# Substitutions at an antibody interface with FlbD

The surface of the bacterial flagellar protein FlbD covered by this antibody Fv consists of two strands near the amino terminus, the loop joining them, and a neighbouring stretch from further along the chain. It mixes exposed hydrophobic side chains with polar and charged ones.

Target sequence: MIRLTRLNGSEFVLNAELIREVEATPDTILTLVSGERLLVRDGVDDVVAAVLEYRRTVYQGMPNQGGNDA

Starting design: VH: QVQLVESGGGVVQPGRSLRLSCAASGFLFSINDMHWVRQAPGKGLEWVAVILFVRGTKYYTDSVKGRFTISRDNSKNTLYLQMNTLRAEDTAVYYCARDVEDPSVFSLTFMGVWGKGTTVTVSS VL: DIQMTQSPSSLSASVGDRVTITCRASQSIYSLLNWYQQKPGKAPKLLIYAASSLQSGVPSRFSGSGSGTDFTLTISSLQPEDFATYYCQQDYDYPRTFGGGTKVEIK

Modelled complex:
């Protein structure tokens, strides 16, 4: 789950796995796997950073993360 | 049914404190952004404060900053407004309001549900 | 803070008239503008959100238009129950701000 900000400044939580694509035209638009499009205040780089942080947290909880020397 | 019921209004002297409550029912309170809006006698609407549920972020109109505190208790389904150092210009009907989401456009929210209001009178 | 300038402050009209109320924001708010109706002694009732989206249960004689800074609420044929005060409210930034209101009186 990642935290994002609507165009109106309110906050919401989104399942990062649902994001299909992120673009700026000129506002940040998330296209979800459902085809639904969301406008957010977060910059494209901020969305990418949030998704990367989400994925890093997930891999920290998995066996054998970070390589396997055994 | 969705309901918001304000309480805690009354007549108080300037400089005193008062706490307003807004009892919520018929919806999942803990995942809703909540607002206070006031209206002085014979005047227009003035937005006062919001508490956002995701991070607990709070915003206030300038005239109440440092004097009013918005808060919530999710275990009691209750929104609060603590009003300290009350002034005559704080005399108003105070409404609580709940943000709702557009069912088709998730990114649209608006104050769609309002309580009946509670009256605060600040006078000498 | 975003200032909302609403006009007129009051008007008188007859049943069946077309009524137009305007609202101007001090900066672009995109289409993030709401319209409320308030009758004496009652809480405000949301009519329109996002400039032009009609709230469920609101009669189709109400419509909204505009984007950026200039917005309009239109009542196509005024009814006796439309005697009320109307407020615009920008929904773009905190603090939220309301227009000064328009009191609609039926002649």

All structures and effects on binding described here are computed predictions, not measurements. Numbering is sequential along each chain, and residues without a heavy-chain or light-chain label belong to FlbD. Each mutant is built on and compared with the baseline, the best design so far.

## Light-chain L32I

Light-chain Leu32, in CDR-L1, rests against Leu7 and Asn8 in the target's loop. Its replacement by isoleucine is predicted to impair binding. The mutant cannot be placed reliably on FlbD, but branching closer to the backbone may fit this loop less well.

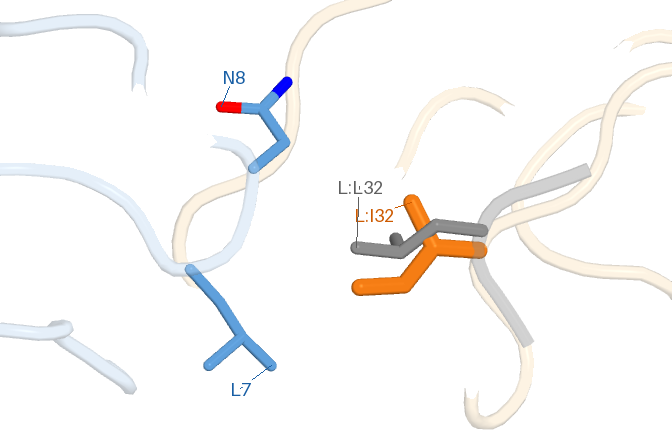
Light-chain L32I beside Leu7 and Asn8, with the old side chain in gray, the new one in orange and target residues in blue. Throughout, dashed lines are the polar contacts of just the one model drawn; the text follows the consensus of the predictions, so the two can differ.

## Light-chain Y94W and R96S

In CDR-L3, light-chain Tyr94 lies against Gly9, and light-chain Arg96 hydrogen-bonds to the Asn8 backbone. With tryptophan and serine in their places, the mutant ranks far worse. No dependable complex emerges. Serine is probably too short to reach that backbone, although the bulkier tryptophan may also contribute.

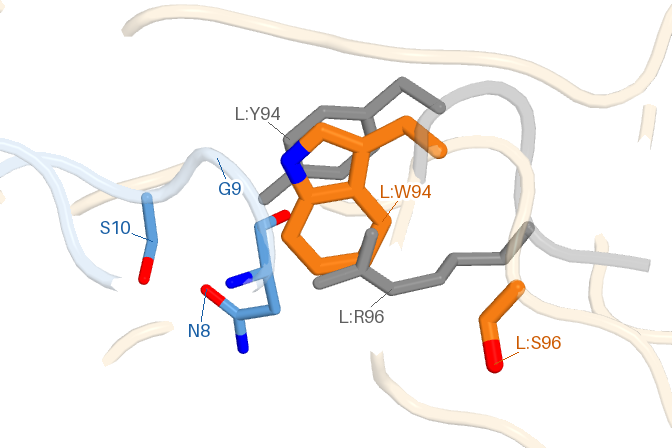
Light-chain Y94W and R96S with Asn8, Gly9 and Ser10.

## Heavy-chain L52H and F106D

Heavy-chain Leu52, touching Glu11, becomes histidine, while heavy-chain Phe106, covering Phe12 and Leu38, becomes aspartate. The pair is predicted to be harmful. The new geometry is uncertain and neither substitution is isolated, but a carboxylate would be poorly solvated against two hydrophobic side chains.

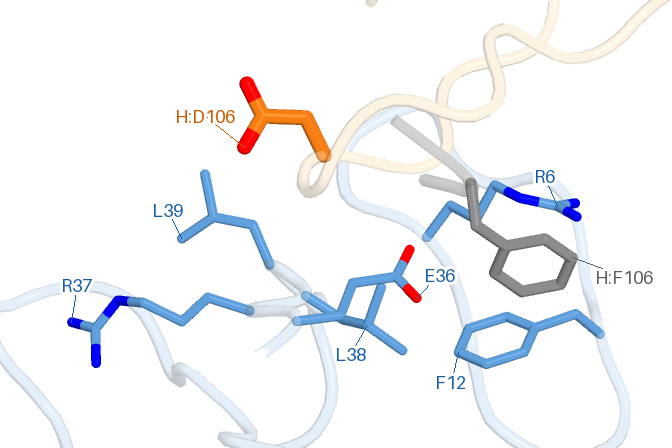
Heavy-chain F106D, overlaid on the baseline pose, near Arg6, Phe12 and Leu38.

## Heavy-chain V105N

Asparagine replaces heavy-chain Val105, a CDR-H3 residue with no consistent target contact. This mutant is predicted to bind more tightly and becomes the baseline. The asparagine finds no regular partner either, so its contacts do not explain the gain.

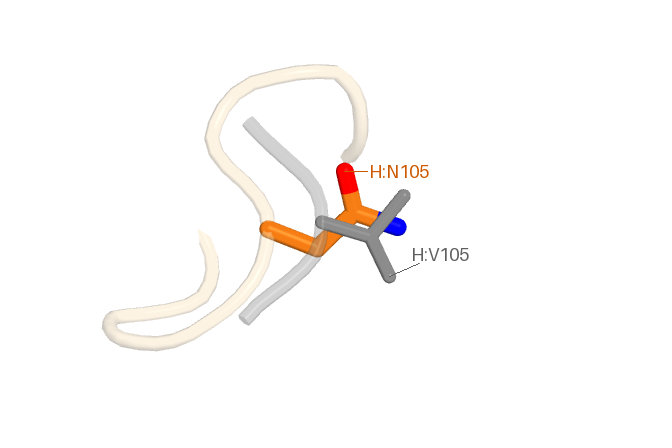
Heavy-chain V105N, with no target residue close enough to be drawn.

## Heavy-chain L52Q

Heavy-chain Leu52, lying against Glu11, now changes to glutamine. The substitution is predicted to be harmless but brings no advantage, and leucine stays. Glutamine hydrogen-bonds to the Gly9 backbone, while heavy-chain Arg55 loses a backbone hydrogen bond with Glu11. The two changes may cancel.

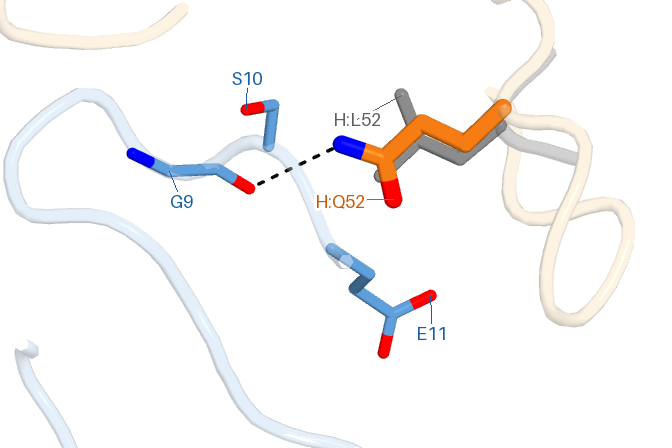
Heavy-chain L52Q alongside Gly9, Ser10 and Glu11.

## Heavy-chain F106P, S107A and T109N

Heavy-chain Phe106 covers Phe12 and Leu38 and makes a backbone hydrogen bond to Arg6. Heavy-chain Ser107 only grazes Arg6 and Leu38, and heavy-chain Thr109 leans on Arg6 while hydrogen-bonding to Asn8. Changing them to proline, alanine and asparagine, respectively, is predicted to improve binding, and all three are carried forward.

Proline preserves the phenylalanine's contacts, alanine joins it on Phe12 and Leu38, and asparagine adds a hydrogen bond to Ser10. Heavy-chain Asn105 now reaches Glu36 and bonds to the Arg37 backbone. Elsewhere, heavy-chain Leu52 shifts from Glu11 to Ser10, heavy-chain Arg55 loses its backbone bond with Glu11, and light-chain Tyr92 stops packing against Arg41. A stiffer loop that fits the hydrophobic patch more closely could explain the gain, though no single substitution can be credited.

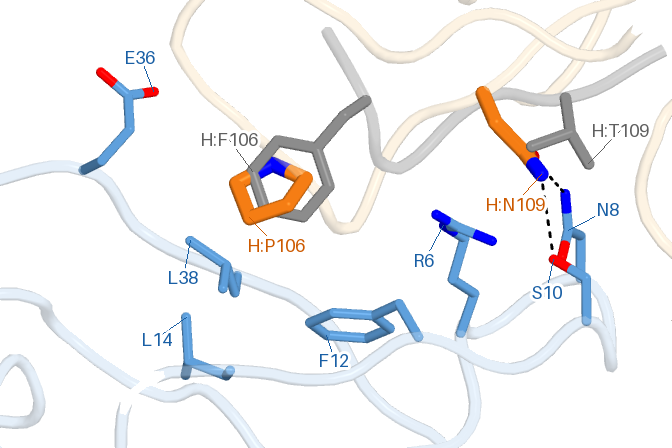
Heavy-chain F106P and T109N among Arg6, Asn8, Ser10, Phe12 and Leu38.

## Heavy-chain S104R and light-chain R96F

Heavy-chain Ser104, at the fringe of Glu36, becomes arginine. Light-chain Arg96, which lies against Asn8 and bonds to its backbone, becomes phenylalanine. The mutant scores far below the baseline. Both new side chains make only glancing contact, and heavy-chain packing on Glu11, Phe12 and Glu36 diminishes. A likely cause is that the phenyl ring cannot donate a hydrogen bond to Asn8.

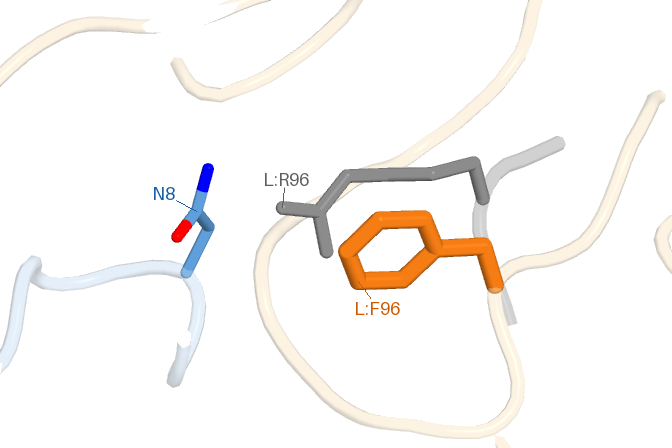
Light-chain R96F next to Asn8.

## Heavy-chain T57Y and E101D

Tyrosine replaces heavy-chain Thr57, which scarcely reaches Glu11, and aspartate replaces heavy-chain Glu101, the salt-bridge partner of Arg6. This design is predicted to bind more weakly. The bridge survives and the tyrosine remains peripheral, but heavy-chain Val54 and heavy-chain Arg55 lose their packing on Phe12 and Glu11, respectively. Either the shorter acid or the larger ring may displace CDR-H2.

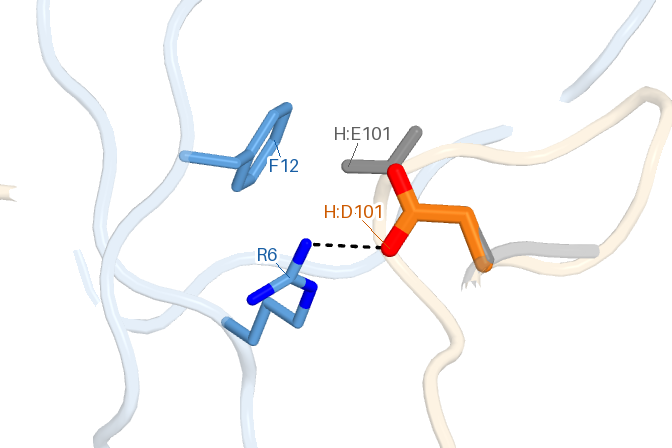
Heavy-chain E101D with Arg6 and Phe12.

## Heavy-chain R55K and N109Y

Heavy-chain Arg55 forms a salt bridge with Glu11, close to the like charge of Arg3. Heavy-chain Asn109 touches Arg6 and bonds to Asn8 and Ser10. Substituting lysine and tyrosine is predicted to be very harmful, and no reliable binding mode results. The tyrosine may be too large for a site that accommodates threonine or asparagine, but the lysine's share is unknown.

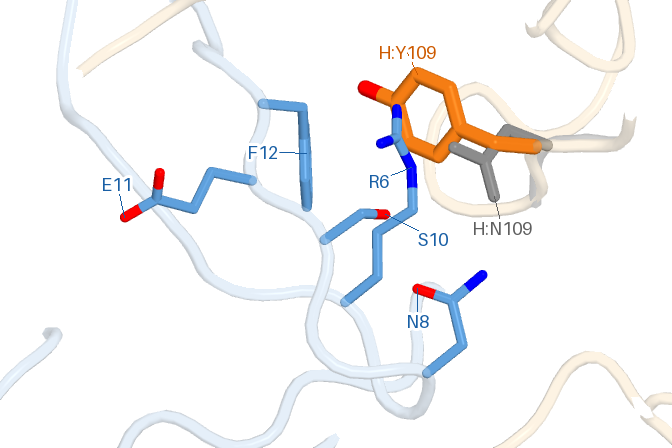
Heavy-chain N109Y, overlaid on the baseline pose, near Arg6, Asn8 and Ser10.

## Heavy-chain S104N and light-chain Y94N

Heavy-chain Ser104 brushes Glu36, and light-chain Tyr94 covers Gly9. With asparagine at both positions, the design ranks worse. Heavy-chain Asn104 stays marginal, while light-chain Asn94 bonds to the Asn8 backbone. The light chain gains contacts with Leu39 and Asp27, and CDR-H2 loses packing on Arg3, Glu11 and Phe12, suggesting an unfavorable shift of the antibody.

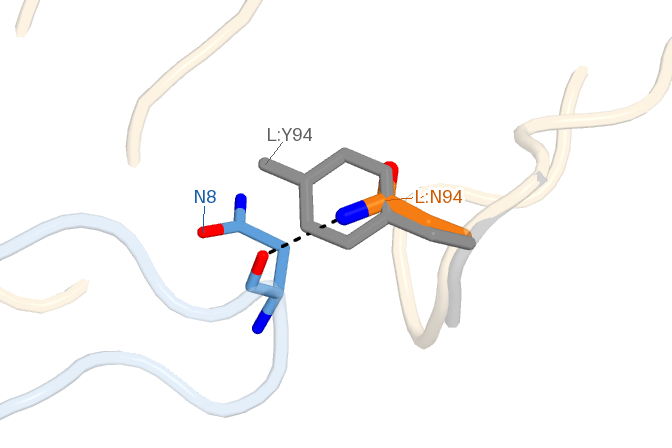
Light-chain Y94N beside Asn8, with the earlier binder overlaid on the mutant's pose.

## Heavy-chain R55Q with light-chain Y94N and R96K

Glutamine replaces heavy-chain Arg55, the partner of Glu11. Light-chain Tyr94, on Gly9, becomes asparagine, and light-chain Arg96, on Asn8, becomes lysine. The mutant scores about level with the baseline and is not adopted.

Glutamine hydrogen-bonds to Glu11 and rests against Arg3, so relief of repulsion may offset the lost salt bridge. Lysine keeps the Asn8 backbone bond, and light-chain Asp91 gains packing on Asn8. The asparagine has no lasting contact, which indicates that the ring over Gly9 is dispensable in this combination.

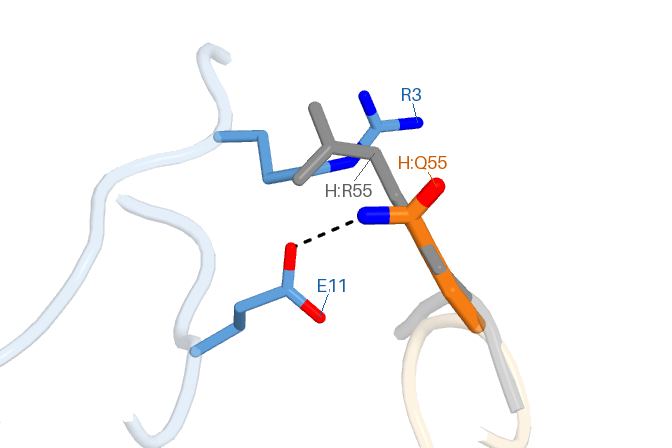
Heavy-chain R55Q with Arg3 and Glu11.

## Heavy-chain E101V and N105D

Heavy-chain Glu101 pairs with Arg6, while heavy-chain Asn105 touches Glu36 and Leu38 and bonds to the Arg37 backbone. Exchanging them for valine and aspartate is predicted to impair binding severely. The salt bridge disappears, the aspartate disengages, and heavy-chain Pro106 leaves Phe12 and Leu38. Loss of the charge pair and repulsion from Glu36 could both loosen CDR-H3.

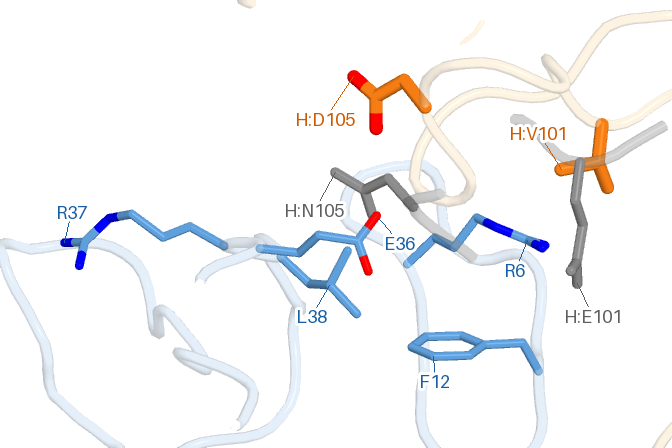
Heavy-chain E101V and N105D with Arg6, Phe12, Glu36, Arg37 and Leu38.

## Heavy-chain L52R and light-chain Y92S

Heavy-chain Leu52, resting on Ser10, becomes arginine. Light-chain Tyr92, which covers Leu7 and makes a backbone hydrogen bond to Arg41, becomes serine. The mutant ranks far worse, and its placement is uncertain. Serine probably leaves Leu7 less covered, while arginine may crowd the strand or be repelled by Arg6.

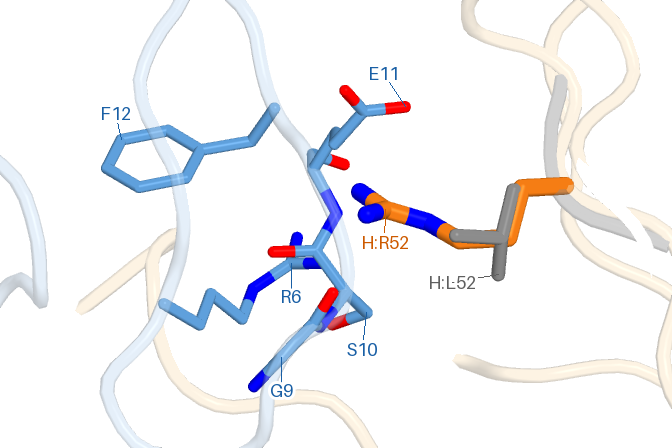
Heavy-chain L52R, overlaid on the baseline pose, near Arg6, Ser10 and Glu11.

## Heavy-chain S104R and light-chain R96K

Arginine again replaces heavy-chain Ser104 at the edge of Glu36, this time with lysine replacing light-chain Arg96 on Asn8. The combination is predicted to be helpful and becomes the baseline.

The new arginine lies against Glu36, a contact that heavy-chain Asn105 gives up. Lysine retains the Asn8 backbone bond, and light-chain Asp91 settles against Asn8. The earlier mutant pairing heavy-chain S104R with light-chain R96F differs only at light-chain position 96, so lysine is strongly favored over phenylalanine there, probably as a hydrogen-bond donor. Which substitution supplies the gain over the preceding baseline remains unresolved.

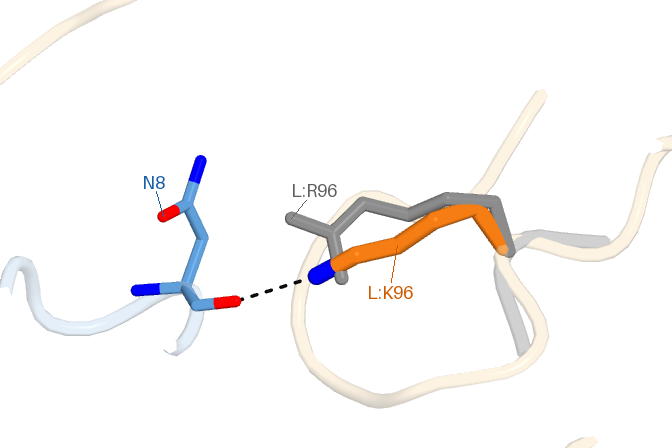
Light-chain R96K next to Asn8.

## Heavy-chain L52Q and T57K

Heavy-chain Leu52 touches Ser10, and heavy-chain Thr57 hardly meets Glu11. Glutamine and lysine at these positions leave the ranking essentially unchanged, so the baseline stands. Glutamine again bonds to the Gly9 backbone, while light-chain Tyr94 loses its contact with Gly9. The lysine forms no salt bridge with Glu11, perhaps because it lies too far away.

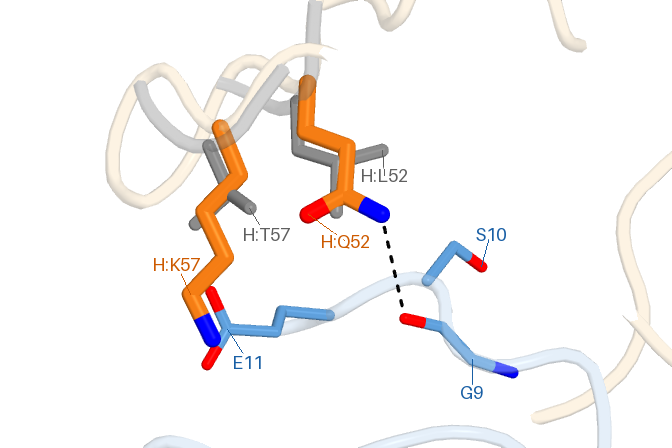
Heavy-chain L52Q and T57K alongside Gly9, Ser10 and Glu11.

## Heavy-chain P106L and light-chain Y94F

Leucine replaces heavy-chain Pro106, which sits on Phe12 and Leu38 and bonds to Arg6, and phenylalanine replaces light-chain Tyr94 over Gly9. The mutant scores below the baseline.

Phenylalanine still covers Gly9. Leucine keeps the Arg6 and Leu38 contacts and adds a backbone bond to Glu36, but loses Phe12. Its CDR-H3 neighbours also lose contacts with Glu36, Arg37 and Leu38. A change in loop shape may therefore outweigh contacts gained elsewhere with Arg3, Val13 and Arg41, although the missing tyrosine hydroxyl could matter too.

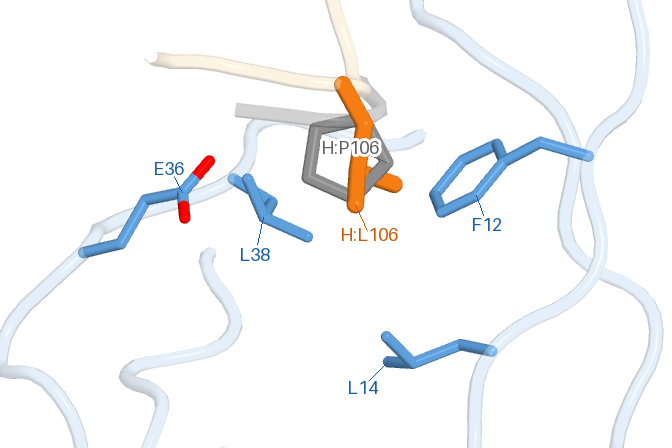
Heavy-chain P106L among Phe12, Leu14, Glu36 and Leu38.

## Heavy-chain R104P

Heavy-chain Arg104, lying against Glu36, changes to proline. The substitution is predicted to be neutral, and arginine is retained. Proline also rests on Glu36, suggesting that this position does not need a positive charge.

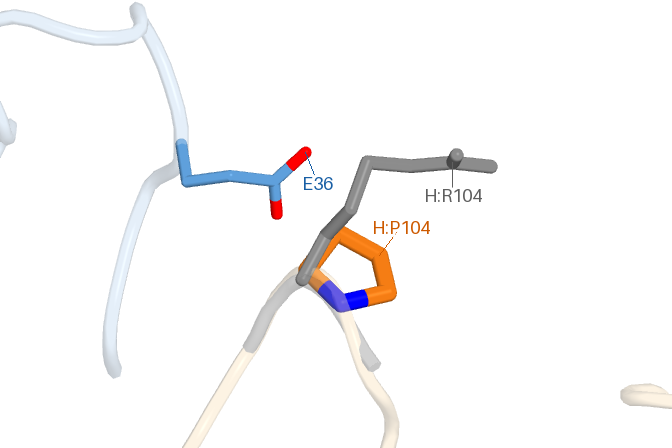
Heavy-chain R104P beside Glu36.

## Light-chain D91N

Light-chain Asp91 both packs against Asn8 and hydrogen-bonds to it. With the acid converted to an amide, the design is predicted to bind more weakly. The asparagine still bonds to Asn8, now through its backbone as well, and heavy-chain Arg104 gains a salt bridge with Glu36. However, light-chain Leu32 loses Asn8, light-chain Tyr94 loses Gly9, and light-chain Tyr92 loses its bond to Arg41. The aspartate may help hold the light-chain loops in position.

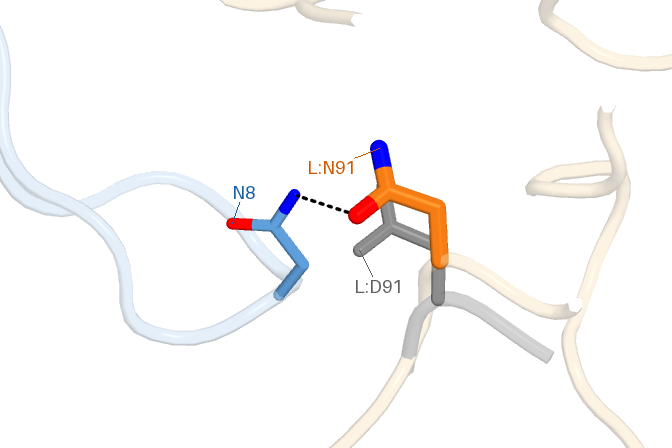
Light-chain D91N next to Asn8.

## The resulting design and what FlbD favors

The best design carries heavy-chain S104R, V105N, F106P, S107A and T109N with light-chain R96K. It ranks far better than the starting antibody, and its interface is predicted with moderate confidence.

Final design: VH: QVQLVESGGGVVQPGRSLRLSCAASGFLFSINDMHWVRQAPGKGLEWVAVILFVRGTKYYTDSVKGRFTISRDNSKNTLYLQMNTLRAEDTAVYYCARDVEDPRNPALNFMGVWGKGTTVTVSS VL: DIQMTQSPSSLSASVGDRVTITCRASQSIYSLLNWYQQKPGKAPKLLIYAASSLQSGVPSRFSGSGSGTDFTLTISSLQPEDFATYYCQQDYDYPKTFGGGTKVEIK

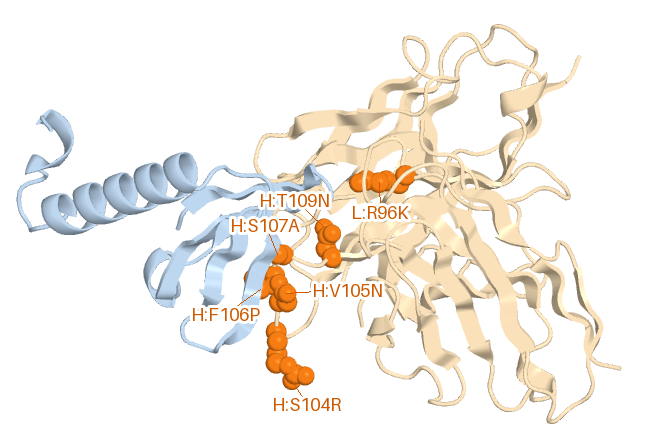
The whole final complex, with FlbD in pale blue, the antibody in pale orange and side chains that differ from the start as orange spheres.

The predictions favor a CDR-H3 that covers Phe12 and Leu38 with compact nonpolar residues, here proline and alanine at heavy-chain positions 106 and 107. Around them, they favor glutamate at heavy-chain position 101 for Arg6, and asparagines at heavy-chain positions 105 and 109, the first for the Arg37 backbone and the second for Asn8 and Ser10.

On the target's loop, the preferred arrangement has leucine and tyrosine at light-chain positions 32 and 92 against Leu7, aspartate at light-chain position 91, and a long hydrogen-bond donor, lysine or arginine, at light-chain position 96 for the Asn8 backbone. There is more latitude at heavy-chain position 52, which accepts glutamine, and heavy-chain position 104, which accepts proline.

Although much of the evidence comes from combined substitutions, the predictions argue against placing charge on the hydrophobic patch, an acid beside Glu36 or a bulky ring between Asn8 and Ser10, and against leaving Arg6 or the Asn8 backbone without a polar partner.